The target is a nucleoid-associated protein from a Candidatus Saccharibacteria bacterium: MSMMDKARLAQKALKLQKELKRMQIEAEAGDGDVVVTAGLVISQTSMNVEIKKIDIKPEAAEDLDRLSDLISAAVNQANKELMTEATSKMQEIAGSMNLPGM

The starting binder is a 116-residue nanobody: EVQLVESGGGQVETGGSLRLSCQASGSSFILFVMAWFRQRPGKEREFVATIGMFGSSITYGSSVKGRFTISRDNAKSTVYLQMNSLKPEDTAVYYCYAKVERAESWGQGTQVTVSS

Predicted structure:
Amino acid sequence: MSMMDKARLAQKALKLQKELKRMQIEAEAGDGDVVVTAGLVISQTSMNVEIKKIDIKPEAAEDLDRLSDLISAAVNQANKELMTEATSKMQEIAGSMNLPGM
Amino acid sequence: EVQLVESGGGQVETGGSLRLSCQASGSSFILFVMAWFRQRPGKEREFVATIGMFGSSITYGSSVKGRFTISRDNAKSTVYLQMNSLKPEDTAVYYCYAKVERAESWGQGTQVTVSS
């Protein structure tokens, strides 16, 4: 019983980790001139945001100051949306959990 | 497989402090909801404190609120219970607890004894 519980806990945690690793968020700036794709990198002890791809329309490269602002905006937005989604997922899972005596 | 090992129990005088540790072995500690429970002599096991994934969603039982603090160190795969202003009523076996969805695991417990 106790060894089965420990195995099931490890199995559920690995499944959840796999689900989180598949999360991706796309954010754009400049009416689609810059599109950033972000996801999660999960290790045994940490979870971090990874910028997976930055797509830039050729026209946006003609004004480098504007492009720099758009990239910064799209990256910041992708990070914000990804953290919101990850937090919502964690709260959904925690909200479905019953602790003994609570 | 996930194993939970508590430490830091022992005997302390009324008004004293102790810090319990629970180290989780295995992967994915950052995804566990962690908690402390205790069983006082002659009583049913009762909730003490919980801390959610990544250190979120901290909640305390009413009898320990303001005196106990739960925390976690994800790099060390460890959850802590800082117990201050201890009373004889805090004498119990303290259990570490981990959960993901419906799956759960318990530690073997560590004895805390608060003397007058």
């Amino acid at each position: 019983m106790s060894m089965m519980d420990k195995a099931r806990l490890a199995q559920k945690a690995l499944k959840l980790q796999k689900e989180l690793k598949r999360m991706q968020i796309e954010a754009e700036a400049g009416d689609g001139d810059v599109v950033v794709t972000a996801g999660l990198v999960i290790s045994q002890t940490s979870m971090n945001v990874e910028i997976k791809k930055i797509d830039i329309k050729p026209e946006a490269a003609e004004d480098l100051d504007r492009l720099s602002d758009l990239i910064s905006a799209a990256v910041n937005q992708a990070n914000k949306e990804l953290m919101t989604e990850a937090t919502s997922k964690m709260q959904e899972i925690a909200g479905s959990m019953n602790l003994p005596g609570m | 497989e996930v194993q939970l090992v508590e430490s830091g129990g022992g005997q302390v005088e009324t008004g004293g402090s102790l810090r319990l540790s629970c180290q989780a072995s295995g992967s994915s500690f950052i995804l566990f909801v962690m908690a402390w429970f205790r069983q006082r002599p002659g009583k049913e096991r009762e909730f003490v404190a919980t801390i959610g994934m990544f250190g979120s969603s901290i909640t305390y039982g009413s009898s320990v609120k303001g005196r106990f603090t739960i925390s976690r160190d994800n790099a060390k795969s460890t959850v802590y219970l800082q117990m201050n202003s201890l009373k004889p009523e805090d004498t119990a076996v303290y259990y570490c607890y981990a959960k993901v969805e419906r799956a759960e695991s318990w530690g073997q417990g560590t004895q805390v004894t608060v003397s007058s």

The site includes a target helix bearing Leu9, Lys12, Ala13, Leu16 and Gln17, a loop around target Thr45, and a greasy helix and tail from target Met90 to Met102. The nanobody meets it with its three binding loops, CDR1, CDR2 and CDR3, and some framework residues.

All structures and binding effects here are computed, and none is measured. Numbering is sequential along each chain and follows no antibody scheme. Residues belong to the binder unless marked as the target's. Each mutant is made from, and compared with, the best design so far.

Problem: What does p.Phe54Val/p.Glu101Met do in CDR2 and CDR3?

Solution: It ranks about the same and is not kept. Phe54 rests against target Met47 and Met90, whereas valine only grazes the latter. Met101 replaces a salt bridge to target Lys12 with packing. New contacts elsewhere, including Ile30 against target Met47, may offset the losses.

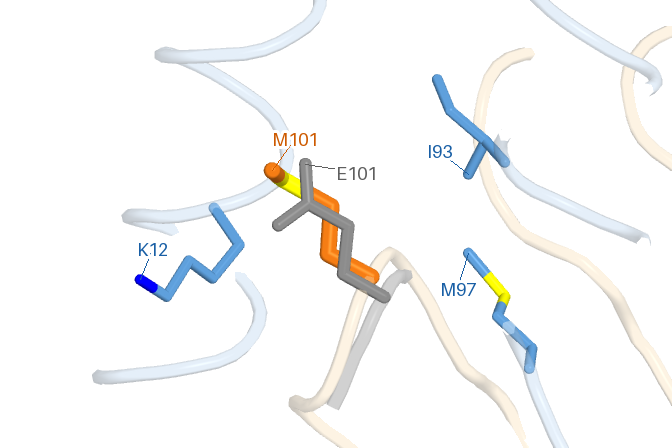
p.Glu101Met beside target Lys12, Ile93 and Met97, with the old side chain gray, the new one orange and target residues blue. Here and below, any dashes link polar atoms that lie close in one sampled model; the text counts only contacts that most of the models share.

Problem: How does p.Phe54Lys/p.Lys99Trp fare?

Solution: It ranks worse, and the model cannot place it reliably. In the starting design, Phe54 lies against target methionines, and CDR3's Lys99 against target Met97, with a hydrogen bond to the backbone of target Asn98. Charge on a greasy patch or added bulk at 99 could be responsible.

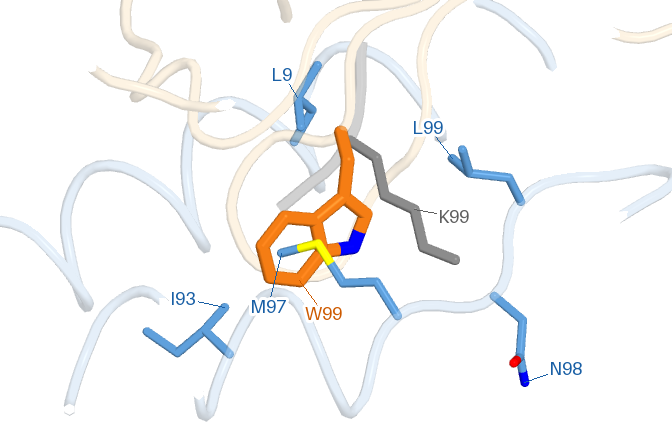
p.Lys99Trp, overlaid on the earlier pose, near target Leu9, Met97 and Asn98.

Problem: What follows from p.Lys99Gly alone?

Solution: Predicted affinity rises, and the mutation is carried forward. Glycine gives up the hydrogen bond and only brushes target Leu9 and Met97, but Tyr97 now meets target Met97, and target Leu99 shifts from binder Thr50 to binder Phe37. Removing the long side chain seems to let the target's tail settle differently.

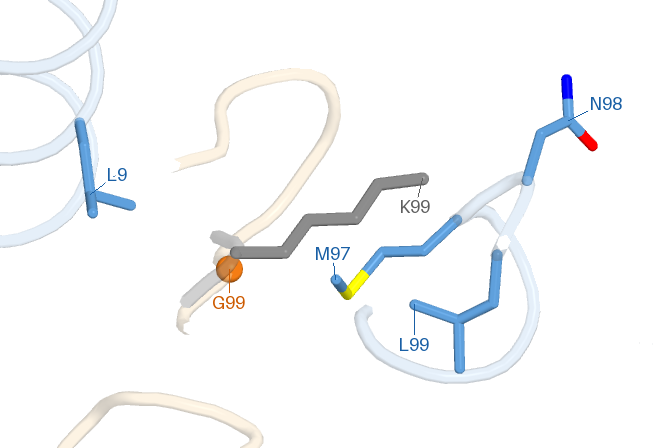
p.Lys99Gly with target Leu9, Met97, Asn98 and Leu99.

Problem: What happens with p.Val33Trp/p.Val100Phe in CDR1 and CDR3?

Solution: The mutant is far inferior by the score, with no dependable binding arrangement. In the best design so far, Val33 touches target Met97, and Val100 fits against target Leu9, Lys12 and Ala13. One or both aromatic rings probably exceed the available space.

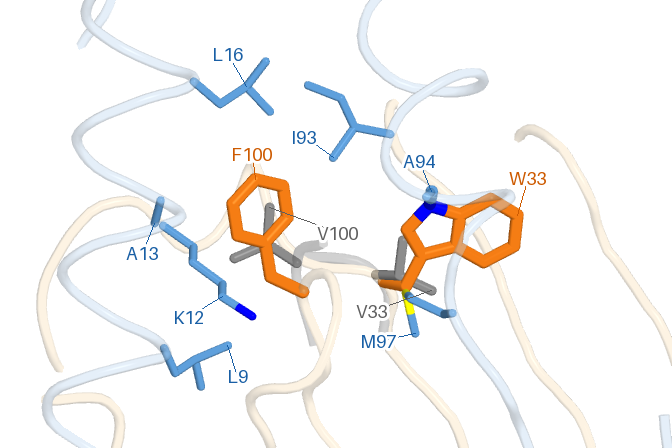
p.Val33Trp/p.Val100Phe among target Leu9, Lys12, Ala13 and Met97.

Problem: How does CDR1 respond to p.Ile30Phe?

Solution: The rank is essentially unchanged, so Ile30 stays. Isoleucine lies along target Gln44, Thr45 and Ser46, while the ring covers target Ile42, Ser43 and Gln44. This looks like an even trade along the same target segment.

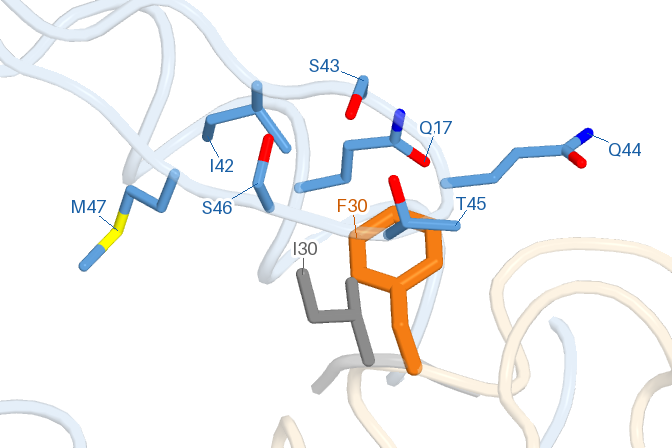
p.Ile30Phe along target Ile42 to Met47.

Problem: What is the effect of p.Glu104Met in CDR3?

Solution: Predicted affinity holds about level, and the mutation is set aside. Both side chains merely skim target Asp5 and Leu9, which suggests that the position is too peripheral for this swap to matter.

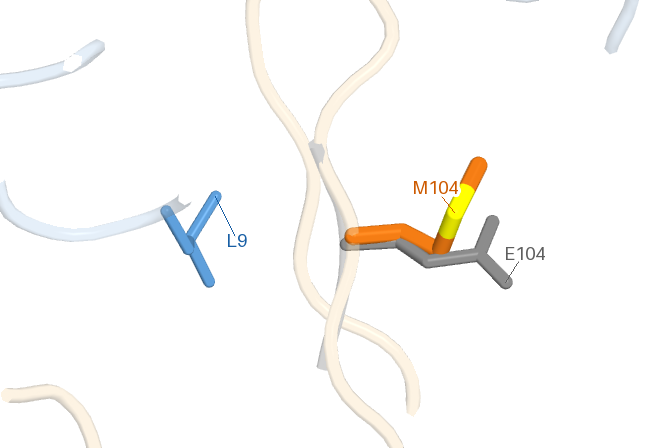
p.Glu104Met next to target Leu9.

Problem: Where does p.Gly52Asp/p.Met53Phe, in CDR2, rank?

Solution: It ranks better, and both mutations are kept. Asp52 lightly touches target Met102, where glycine has no steady partner, and Phe53 takes over methionine's contact with target Met90. Elsewhere, Leu31 reaches target Met90, Ser28 hydrogen-bonds to target Gln17, and the Phe29 backbone bonds to that of target Gln44. Aromatic rings pair well with methionine, but neither mutation can be credited alone.

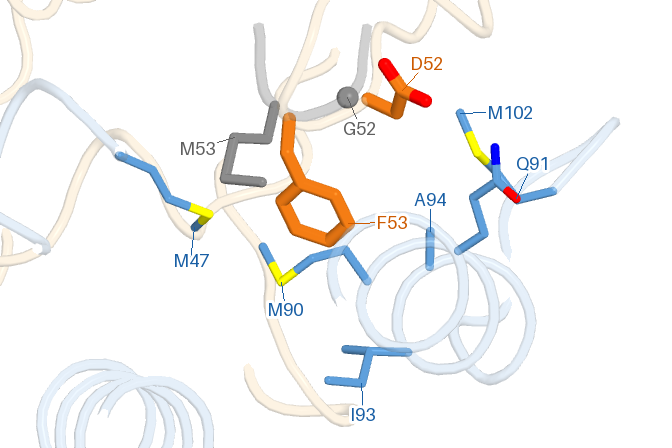
p.Gly52Asp/p.Met53Phe with target Met90, Ala94 and Met102.

Problem: What does p.Phe53Lys do at the same spot?

Solution: Predicted affinity falls sharply. Lysine still lies against target Met90, so the contacts alone do not explain the drop. A likely cause is the cost of holding a charge against a nonpolar surface.

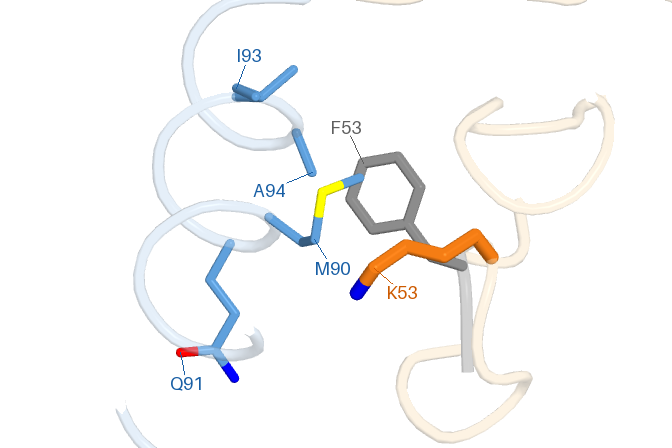
p.Phe53Lys facing target Met90, Gln91, Ile93 and Ala94.

Problem: How does p.Arg102Lys in CDR3 compare?

Solution: It is about equal by the score and is not adopted. Arginine hydrogen-bonds to the backbone of target Ser96. Lysine keeps the positive charge, leans on that serine, and bonds through its own backbone to target Arg8, apparently a fair exchange.

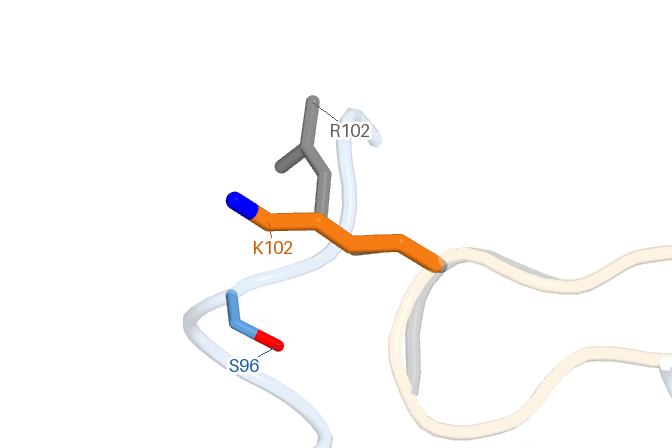
p.Arg102Lys beside target Ser96.

Problem: What comes of p.Arg102Ile/p.Ala103Glu?

Solution: It ranks far worse, and its placement is uncertain. Isoleucine cannot offer arginine's side-chain hydrogen bonds, and glutamate puts a larger, charged group where Ala103 nestles among target Arg8, Leu9 and Lys12. Either change could do the damage.

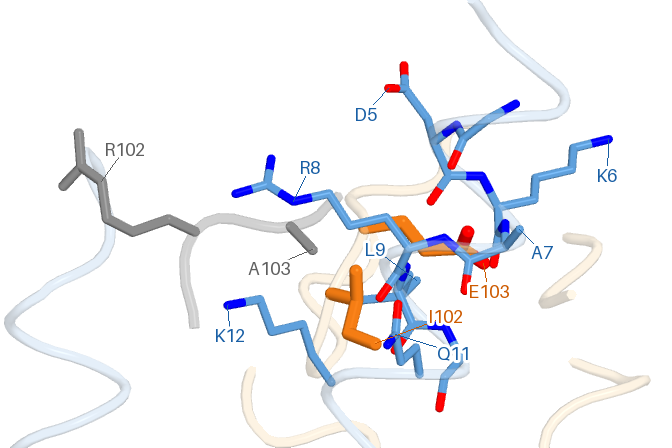
p.Arg102Ile/p.Ala103Glu, overlaid on the earlier pose, along target Met4 to Lys12.

Problem: And p.Phe29Asn/p.Arg102Lys?

Solution: Predicted affinity falls steeply, and no reliable complex emerges. Since p.Arg102Lys alone is neutral, suspicion rests on position 29. Phe29 bonds to target Gln44 only through its backbone, so its ring may serve to hold CDR1 in shape.

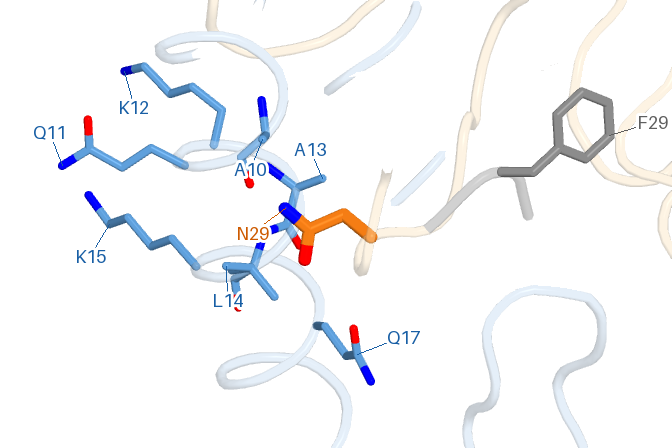
p.Phe29Asn, overlaid on the earlier pose, near target Ala10, Ala13, Leu14 and Gln17.

Problem: How does p.Ile30Val/p.Ala103Asp perform?

Solution: It is inferior by the score. Val30 retains the backbone bond to target Gln44 but stops packing against that residue. Asp103 forms salt bridges with target Arg8 and Lys12, while Val100 loses target Ala13. The new charge pairs seem not to repay the lost packing, though the two mutations' effects cannot be separated.

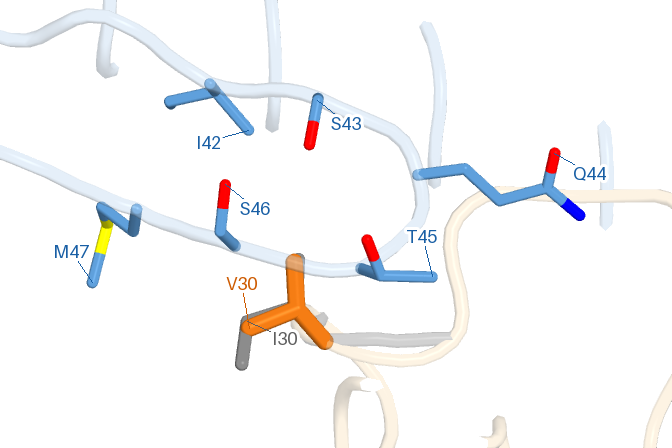
p.Ile30Val beside target Gln44, Thr45 and Ser46.

Problem: What does p.Leu31His do in CDR1?

Solution: The mutant ranks far worse and cannot be positioned with confidence. Leu31 spans two helices, touching target Leu16 and Gln17 on one and target Met90 on the other. A flat, polar histidine presumably fills this largely hydrophobic junction poorly.

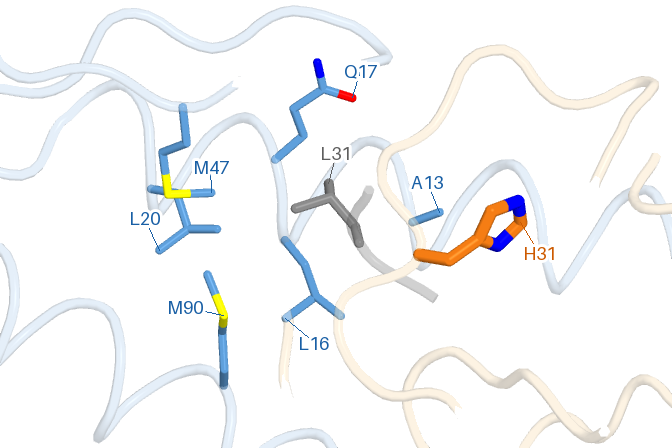
p.Leu31His among target Leu16, Gln17, Leu20 and Met90.

Problem: What is the result of p.Ser57Gly/p.Gly99Lys?

Solution: There is a large fall in predicted affinity. CDR2 position 57 loses faint contacts with target Gly101 and Met102, while Lys99 regains its contact with target Met97 and its bond to target Asn98. Given the earlier gain from removing this lysine, its return is the likelier cause, despite the added contacts.

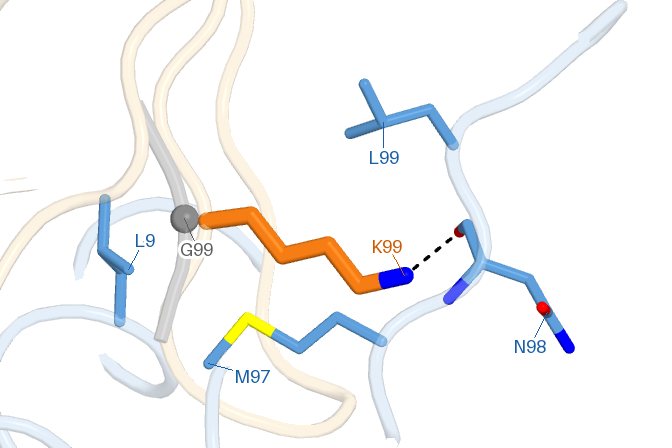
p.Gly99Lys with target Leu9, Met97, Asn98 and Leu99.

Problem: What happens when p.Glu101Asp shortens an acidic side chain in CDR3?

Solution: The mutant is superior by the score and becomes the best design so far. Glu101 lies against target Lys12 and Ile93 but close to the like charge of target Glu19. Aspartate forms a salt bridge with target Lys12 without that close approach, so it probably gains attraction and sheds repulsion.

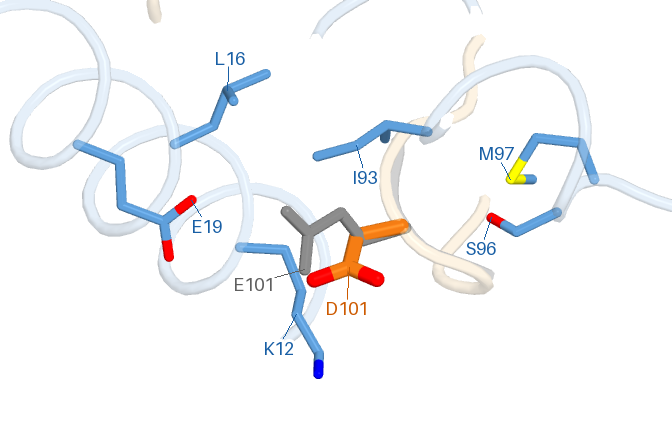
p.Glu101Asp near target Lys12, Glu19 and Ile93.

Problem: What does p.Ile30Lys/p.Ser105Val do in CDR1 and CDR3?

Solution: It ranks far worse, with no trustworthy fit to the target. Ile30 sits snugly along target Gln44, Thr45 and Ser46, whereas Ser105 only skims target Met1, Lys6 and Leu9. A flexible, charged lysine at the more engaged position is the likelier cause, though neither mutation is tested alone.

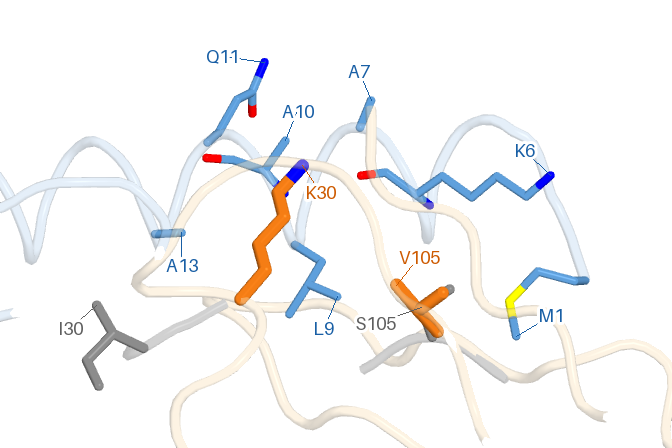
p.Ile30Lys/p.Ser105Val, overlaid on the earlier pose, with target Met1, Lys6, Leu9 and Ala13.

Problem: How does p.Ser57Gly fare by itself?

Solution: The ranking hardly moves, and Ser57 remains. Serine grazes target Gly101 and Met102, and glycine only the latter. This supports the inference that Lys99 causes the drop seen with p.Ser57Gly/p.Gly99Lys.

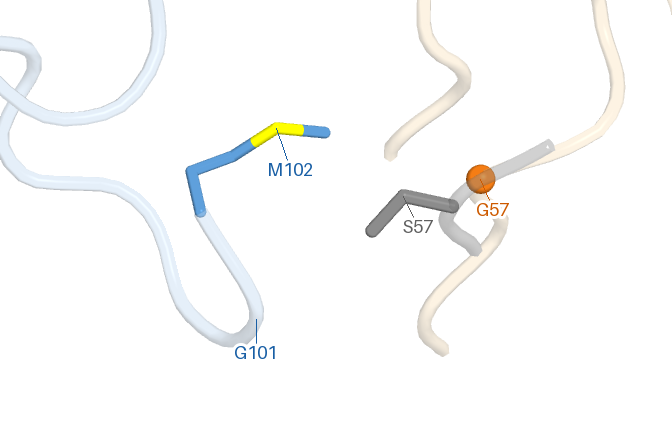
p.Ser57Gly beside target Gly101 and Met102.

Problem: What is the outcome of p.Leu31Ile/p.Ala103Asp?

Solution: Predicted affinity falls a long way. Isoleucine keeps leucine's partners, target Leu16, Gln17 and Met90. Asp103 again forms salt bridges with target Arg8 and Lys12, but Asp101 loses its own bridge to that lysine, and Val100 no longer lies against it. The two aspartates may compete for one charge, and isoleucine's different branching could also fit less well.

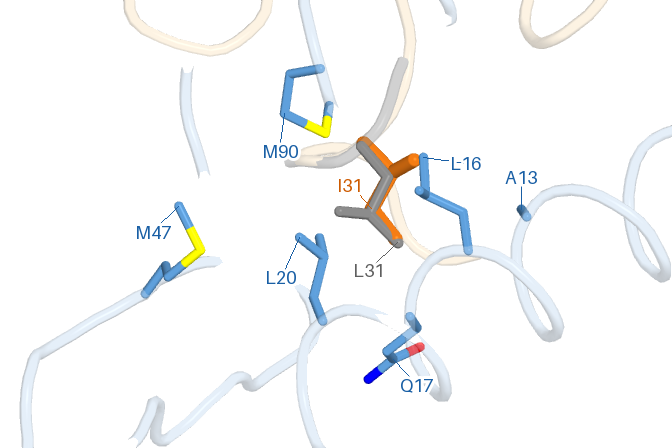
p.Leu31Ile among target Leu16, Gln17, Leu20 and Met90.

Problem: How does p.Ser28Tyr/p.Arg102Lys compare?

Solution: It ranks better, and both mutations are carried forward. Tyr28 trades serine's hydrogen bond to target Gln17 for broader packing across target Gln17, Ser43 and Gln44. Val2 also gains a backbone bond to target Lys6, and Ser27 meets target Ala10. Lys102 keeps arginine's contacts with target Arg8 and Ser96 and is neutral alone in an earlier design, so the tyrosine probably supplies the gain by linking the target's helix and loop.

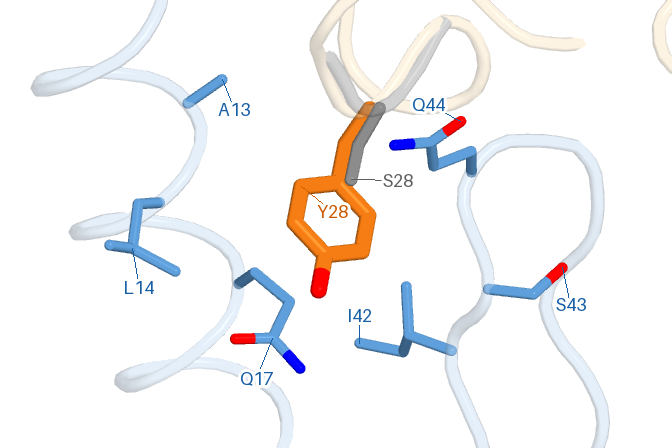
p.Ser28Tyr with target Gln17, Ile42, Ser43 and Gln44.

This last mutant is the best design overall. It carries p.Ser28Tyr/p.Gly52Asp/p.Met53Phe/p.Lys99Gly/p.Glu101Asp/p.Arg102Lys, ranks far better than the starting nanobody, and has a confidently predicted interface.

Its sequence is: EVQLVESGGGQVETGGSLRLSCQASGSYFILFVMAWFRQRPGKEREFVATIDFFGSSITYGSSVKGRFTISRDNAKSTVYLQMNSLKPEDTAVYYCYAGVDKAESWGQGTQVTVSS

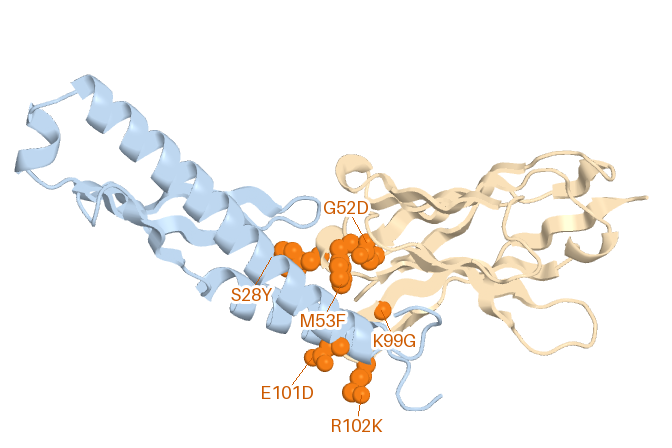
The whole final complex, with the target pale blue, the binder pale orange and the side chains that differ from the start as orange spheres.

Against this target, the predictions favor closely fitted nonpolar side chains at the center of the interface. Leu31 spans target Leu16 and Met90, Phe53 covers target Met90 and Ala94, and Phe32 and Val100 lie on target Leu9 and Ala13. In CDR1 they also favor tyrosine at 28, phenylalanine at 29 and a sizeable hydrophobic residue at 30, with backbone bonds to target Gln44. In CDR3 they prefer glycine at 99, a short acid at 101 to pair with target Lys12, arginine or lysine at 102, and alanine at 103. Positions 57 and 104 tolerate the swaps tried.

The predictions disfavor histidine at 31 and lysine at 53 or 99. Paired mutations also warn, less conclusively, against large rings at 33 and 100, polar residues at 29 and 30, and acids at 103, where even new salt bridges come with a worse rank.